# An antibody Fv against a Streptomyces DUF7739 domain-containing protein

The starting design is an antibody Fv that rests on a mostly helical face of the target. Every structure and outcome here is computed, and nothing has been measured.

Target sequence: MGWSISHGGTCHGYSYSGVDELVHRCSGILTRRDLDRVKKVMRPGSGDAFKVKPKQAREVGEALVLAAGYLPPEWGDMARQIGQSALRAASANEPWMWS

Starting design: VH: EVQLVESGGGLVQPGGSLRLSCAASGFTLSDYIVSWVRQAPGKGLEWVSVILTDEDTFYADSVKGRFTISRHNSKNTLYLQMNSLRAEDTAVYYCARVDSRAPVWGQGTTVTVSS VL: DIVMTQSPSFLSASVGDRVTITCRASQGIFDSVAWYQQKPGKAPKLLIYAGSTRHSGVPSRFSGSGSGTEFTLTISSLQPEDFATYYCQQHYYGPKWTFGQGTKLEIK

Numbering runs sequentially along each chain. Antibody residues are marked heavy or light; all others belong to the target.

The heavy chain covers G28, I29 and T31, and its CDR-H3 reaches the acidic D34 and E62. The light chain lies against G69, R80 and Q84, and both chains gather around Y70. Each new design is built on, and compared with, the best so far, called the working design.

## The heavy-chain loops

Q: Is predicted binding lower or higher after heavy D54E?

A: Neither; it is essentially the same, and the starting design stays. In CDR-H2, the longer glutamate keeps the charge and still rests against G28, but the backbone hydrogen bond to that residue disappears. The bond therefore seems dispensable.

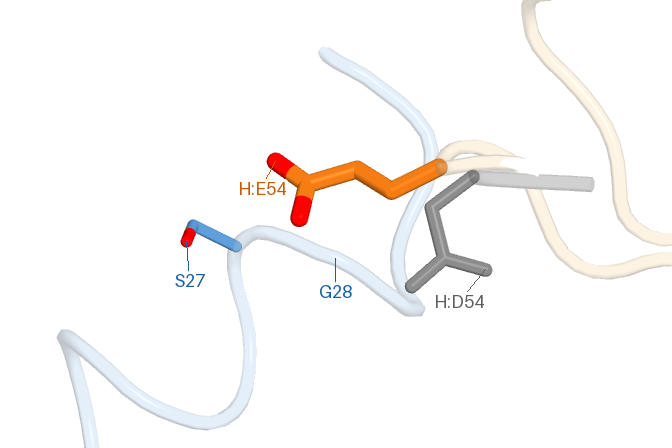
Heavy D54E near S27 and G28, with the old side chain gray, the new one orange and target residues blue. The close-ups each come from a single predicted structure, whose polar contacts are dashed; a bond that most other predictions lack is treated as absent in the text.

Q: What's the verdict on heavy R101G?

A: Favorable: predicted binding improves, and this becomes the working design. The CDR-H3 arginine forms salt bridges with D34 and E62 but sits near the like-charged R37; glycine only grazes E62. Light G94 gains a hydrogen bond to Y70, while heavy D54 leaves G28 and light Y92 loses its bond to D77. Relief of repulsion or strain may help, though the contacts alone do not explain the gain.

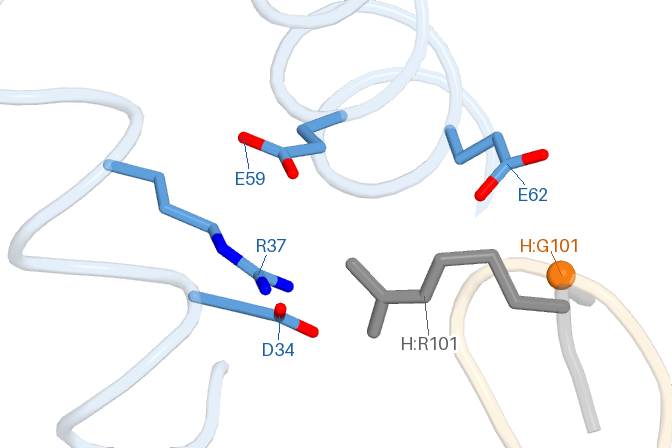
Heavy R101G with D34, R37, E59 and E62.

## Around Y70 and R80

Q: What consequence does heavy L52Y + light Y92R have for predicted binding?

A: It becomes much weaker, with no reliable pose, and the pair is dropped. In the working design, heavy L52 lies against Y70, and light Y92 lies against R80 and bonds to it through the backbone. A bulkier ring could crowd Y70, and arginine could repel R80, but the effects cannot be separated.

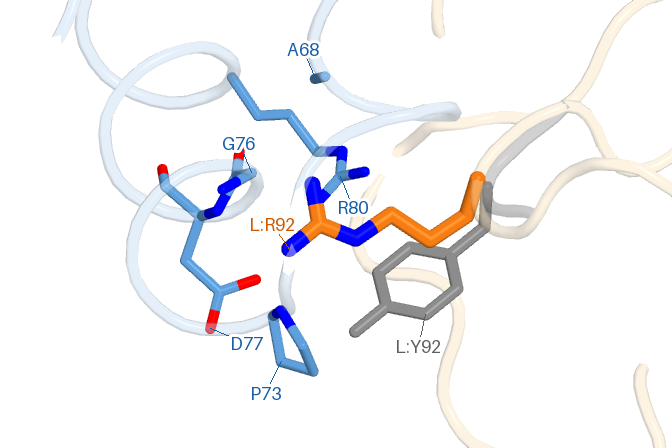
Light Y92R, laid onto the earlier pose, near G76, D77 and R80.

Q: Is binding predicted to be lower or higher after heavy I33E + light Y93H?

A: Much lower; the complex no longer settles convincingly, and neither substitution is kept. Heavy I33 in CDR-H1 supplies a nonpolar surface for Y70, whereas light Y93 only brushes G69. Putting a charge against the Y70 ring is a plausible cost, although neither change is tested alone.

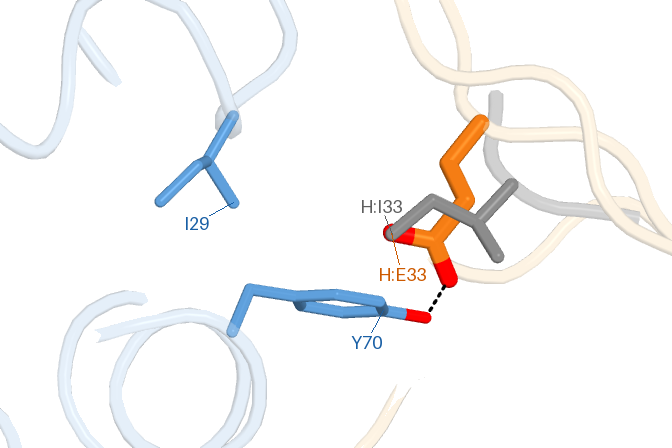
Heavy I33E with I29 and Y70.

Q: What's the verdict on light F30N + light D31N?

A: Neutral. Predicted binding is about the same, so the working design stands. In CDR-L1, the light F30 ring covers D77 and R80; the smaller asparagine meets Q84 instead. Light position 31 skims Q84 either way. Light S32 loses its hydrogen bond to R80 while CDR-H2 gains bonds to G28 and I29, so the changes may offset each other.

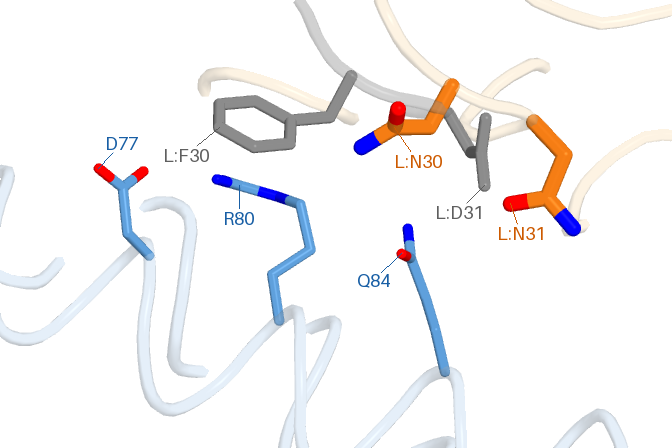
Light F30N + light D31N with D77, R80 and Q84.

Q: What does heavy Y32L + light G94D do to predicted binding?

A: Binding becomes much weaker, no dependable pose emerges, and both are discarded. Heavy Y32 ordinarily rests on T31, while the backbone of light G94 in CDR-L3 hydrogen-bonds with G69 and Y70. So close an approach may leave little room for aspartate, though losing the tyrosine ring could also matter.

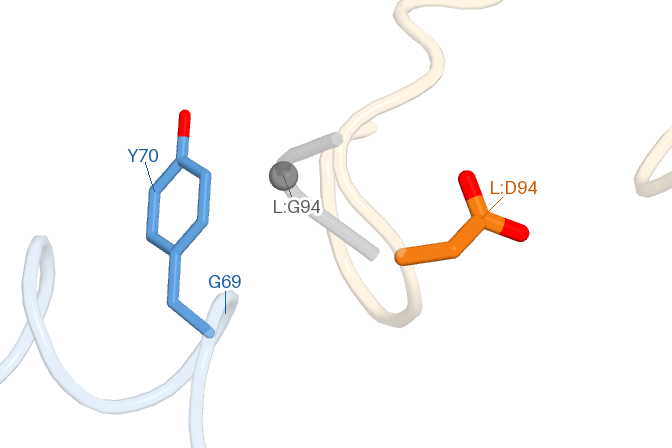
Light G94D, laid onto the earlier pose, beside G69 and Y70.

Q: Is predicted binding lower or higher after light S32E + light Y93D?

A: Much higher, and both enter the working design. Light S32 offers R80 a hydrogen bond; glutamate forms a salt bridge with it and also packs against V65. Light position 93 still only brushes G69. Heavy I33 and heavy T53 close in on I29, while light Y49 lets go of E62. Charge pairing with R80 is the likeliest explanation, but it is not isolated.

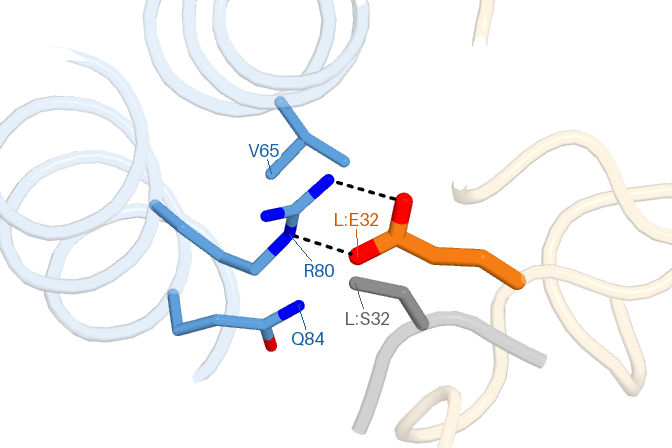
Light S32E with V65, R80 and Q84.

## CDR-L3 and its heavy-chain partners

Q: What's the verdict on heavy T53E + light Y92N?

A: Strongly unfavorable: predicted binding is much weaker, the pose is uncertain, and the pair is set aside. Heavy T53 sits snugly on I29 and hydrogen-bonds to the backbone of G28 and I29, a role that a long, charged glutamate may fill poorly. Asparagine also offers R80 less surface than light Y92 does. Either could be responsible.

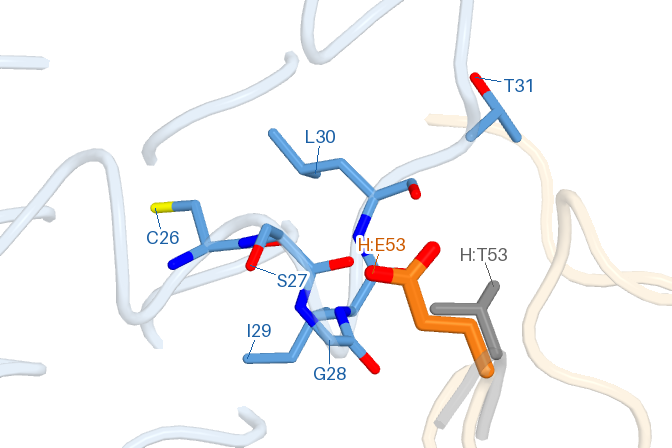
Heavy T53E, laid onto the earlier pose, beside G28, I29 and T31.

Q: What consequence does heavy S100R + light P95T have for predicted binding?

A: It becomes stronger, and both are carried forward. Heavy S100 hydrogen-bonds to D34 and touches E62; arginine forms salt bridges with both and extends to A63. This plausibly outweighs its nearness to R37 and a new like-charge approach between heavy D99 and D34. Light T95 contacts Y70 as the proline does, though light G94 loses its bond there. The pair shares the credit.

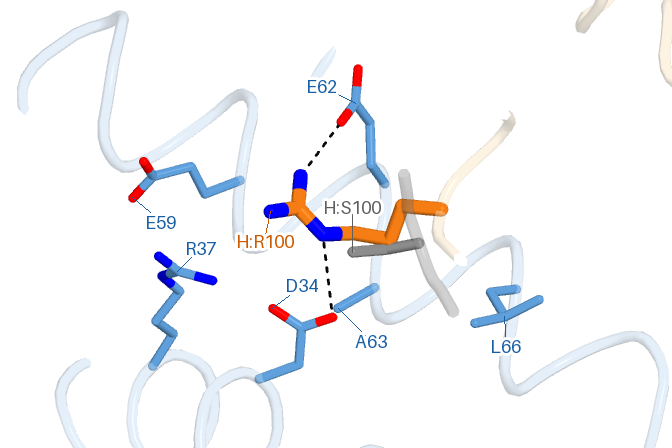
Heavy S100R with D34, R37, E62 and A63.

Q: Is binding expected to be lower or higher after heavy R100V + light G94L?

A: Much lower, so the working design stays. Valine touches V65 and L66 but gives up the salt bridges with D34 and E62. Leucine keeps the backbone bond to G69 while pressing against G69 and Y70. New light-chain hydrogen bonds to Q84 and E62 do not make up the difference. Lost charge pairing and crowding may both contribute.

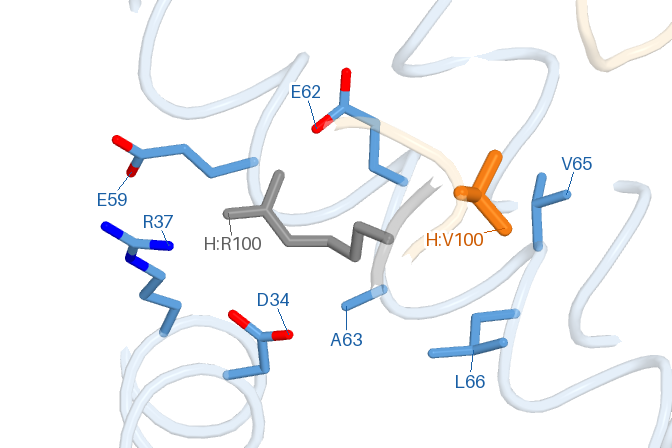
Heavy R100V with D34, E62, V65 and L66.

## The rim and the R80 contact

Q: What's the verdict on heavy S30D + light H91L?

A: Neutral. Predicted binding hardly moves, and neither is adopted. Heavy S30 has no lasting contact, and aspartate only just reaches R32, apparently too loosely for the opposite charges to help. Light position 91 makes no consistent contact as histidine or leucine.

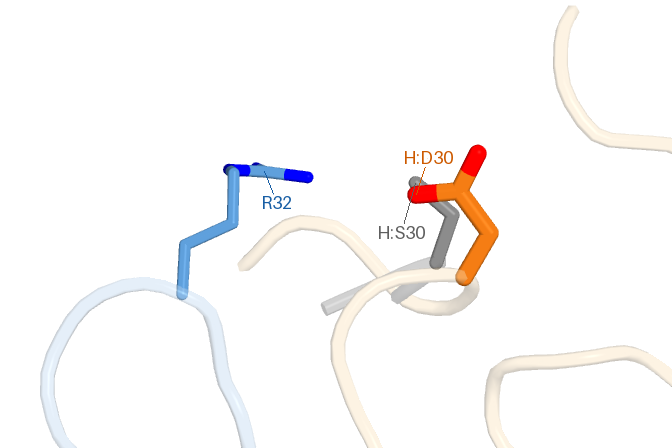
Heavy S30D near R32.

Q: What consequence does light Y92M have for predicted binding?

A: Essentially none, and the tyrosine stays. Methionine loses the packing against R80 but preserves the backbone hydrogen bond. The ring thus appears optional, although the poor outcomes of the pairs containing arginine or asparagine here caution against assuming that any side chain fits.

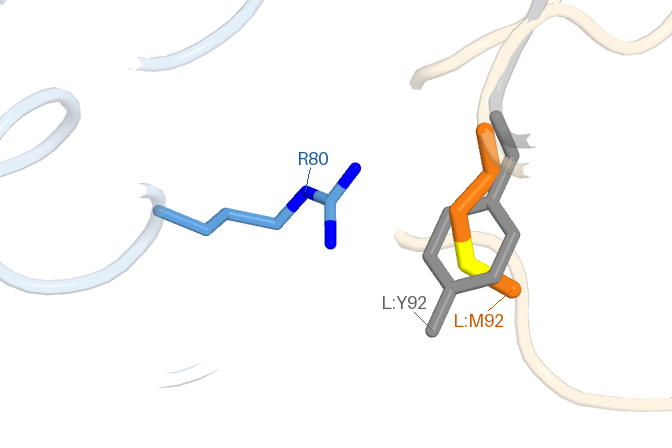
Light Y92M beside R80.

## The surface from L66 to Y70

Q: Is predicted binding lower or higher after light G94R?

A: Lower, and glycine is retained. Arginine keeps the backbone bond to G69 and adds contacts with L66, G69 and Y70, yet the design fares worse. This lone substitution suggests that the site favors glycine's small size or backbone flexibility, consistent with the pairs containing aspartate and leucine.

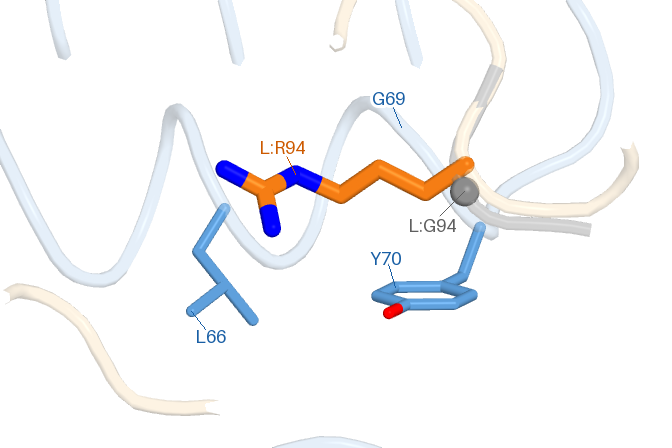
Light G94R with L66, G69 and Y70.

Q: What's the verdict on heavy D99A?

A: Neutral. Predicted binding is about unchanged, and the substitution is not kept. Alanine removes the like charge near D34 and lightly touches L66. However, heavy R100 loses its salt bridge with D34 while also moving away from R37, so benefits and costs may cancel.

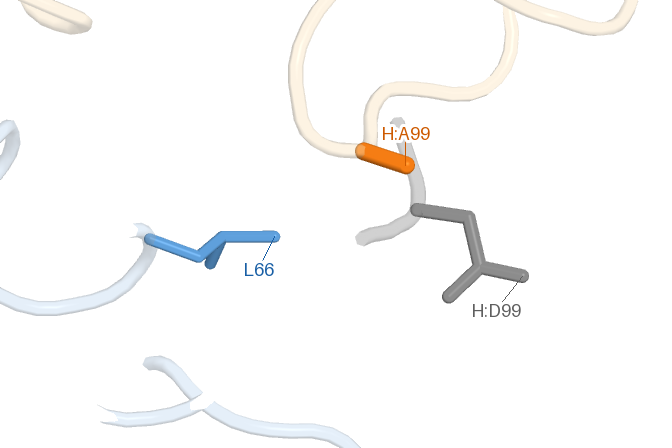
Heavy D99A near L66.

Q: What does light G94Q + light T95Y do to predicted binding?

A: It becomes much weaker, and the working design stands. Glutamine retains the backbone bond to G69 and leans on G69 and Y70. Tyrosine keeps the threonine's contact with Y70 and adds a hydrogen bond to its backbone, while heavy R100 reaches E59. Extra contacts again bring no benefit, perhaps because the larger side chains strain CDR-L3.

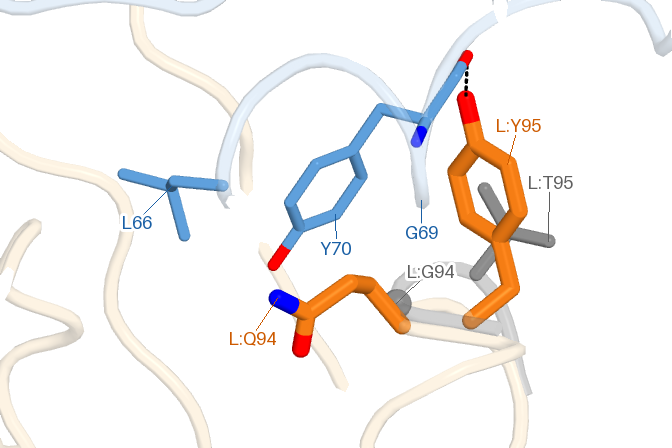
Light G94Q + light T95Y with L66, G69 and Y70.

## What this target wants

The best design carries heavy S100R + heavy R101G + light S32E + light Y93D + light P95T. It has a confidently modelled interface and is predicted to bind far better than the start.

Its sequence: VH: EVQLVESGGGLVQPGGSLRLSCAASGFTLSDYIVSWVRQAPGKGLEWVSVILTDEDTFYADSVKGRFTISRHNSKNTLYLQMNSLRAEDTAVYYCARVDRGAPVWGQGTTVTVSS VL: DIVMTQSPSFLSASVGDRVTITCRASQGIFDEVAWYQQKPGKAPKLLIYAGSTRHSGVPSRFSGSGSGTEFTLTISSLQPEDFATYYCQQHYDGTKWTFGQGTKLEIK

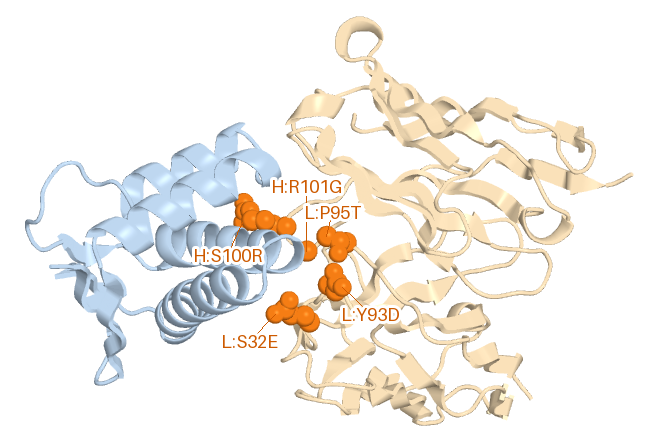
The whole final complex, with the target pale blue, the binder pale orange and side chains that differ from the start as orange spheres.

The predictions favor complementary charges: glutamate at light 32 for R80, and arginine at heavy 100 for D34 and E62, with glycine beside it at heavy 101. Both charged residues arrive in paired substitutions, so their individual worth is inferred.

Between these sites, the models favor glycine at light 94 against G69, nonpolar heavy I33 and heavy L52 around Y70, and a compact residue at light 95. Heavy T53 suits the backbone of G28 and I29, and heavy Y32 covers T31. Light 92 bonds to R80 through its backbone as either tyrosine or methionine. Heavy 30, 54 and 99 and light 30, 31 and 91 tolerate the changes tried.

The clearest thing to avoid is a side chain at light 94, since every design with one is predicted to bind worse. On the less certain evidence of pairs, the predictions also discourage acids at heavy 33 and 53, extra bulk around Y70, and a positive charge facing R80.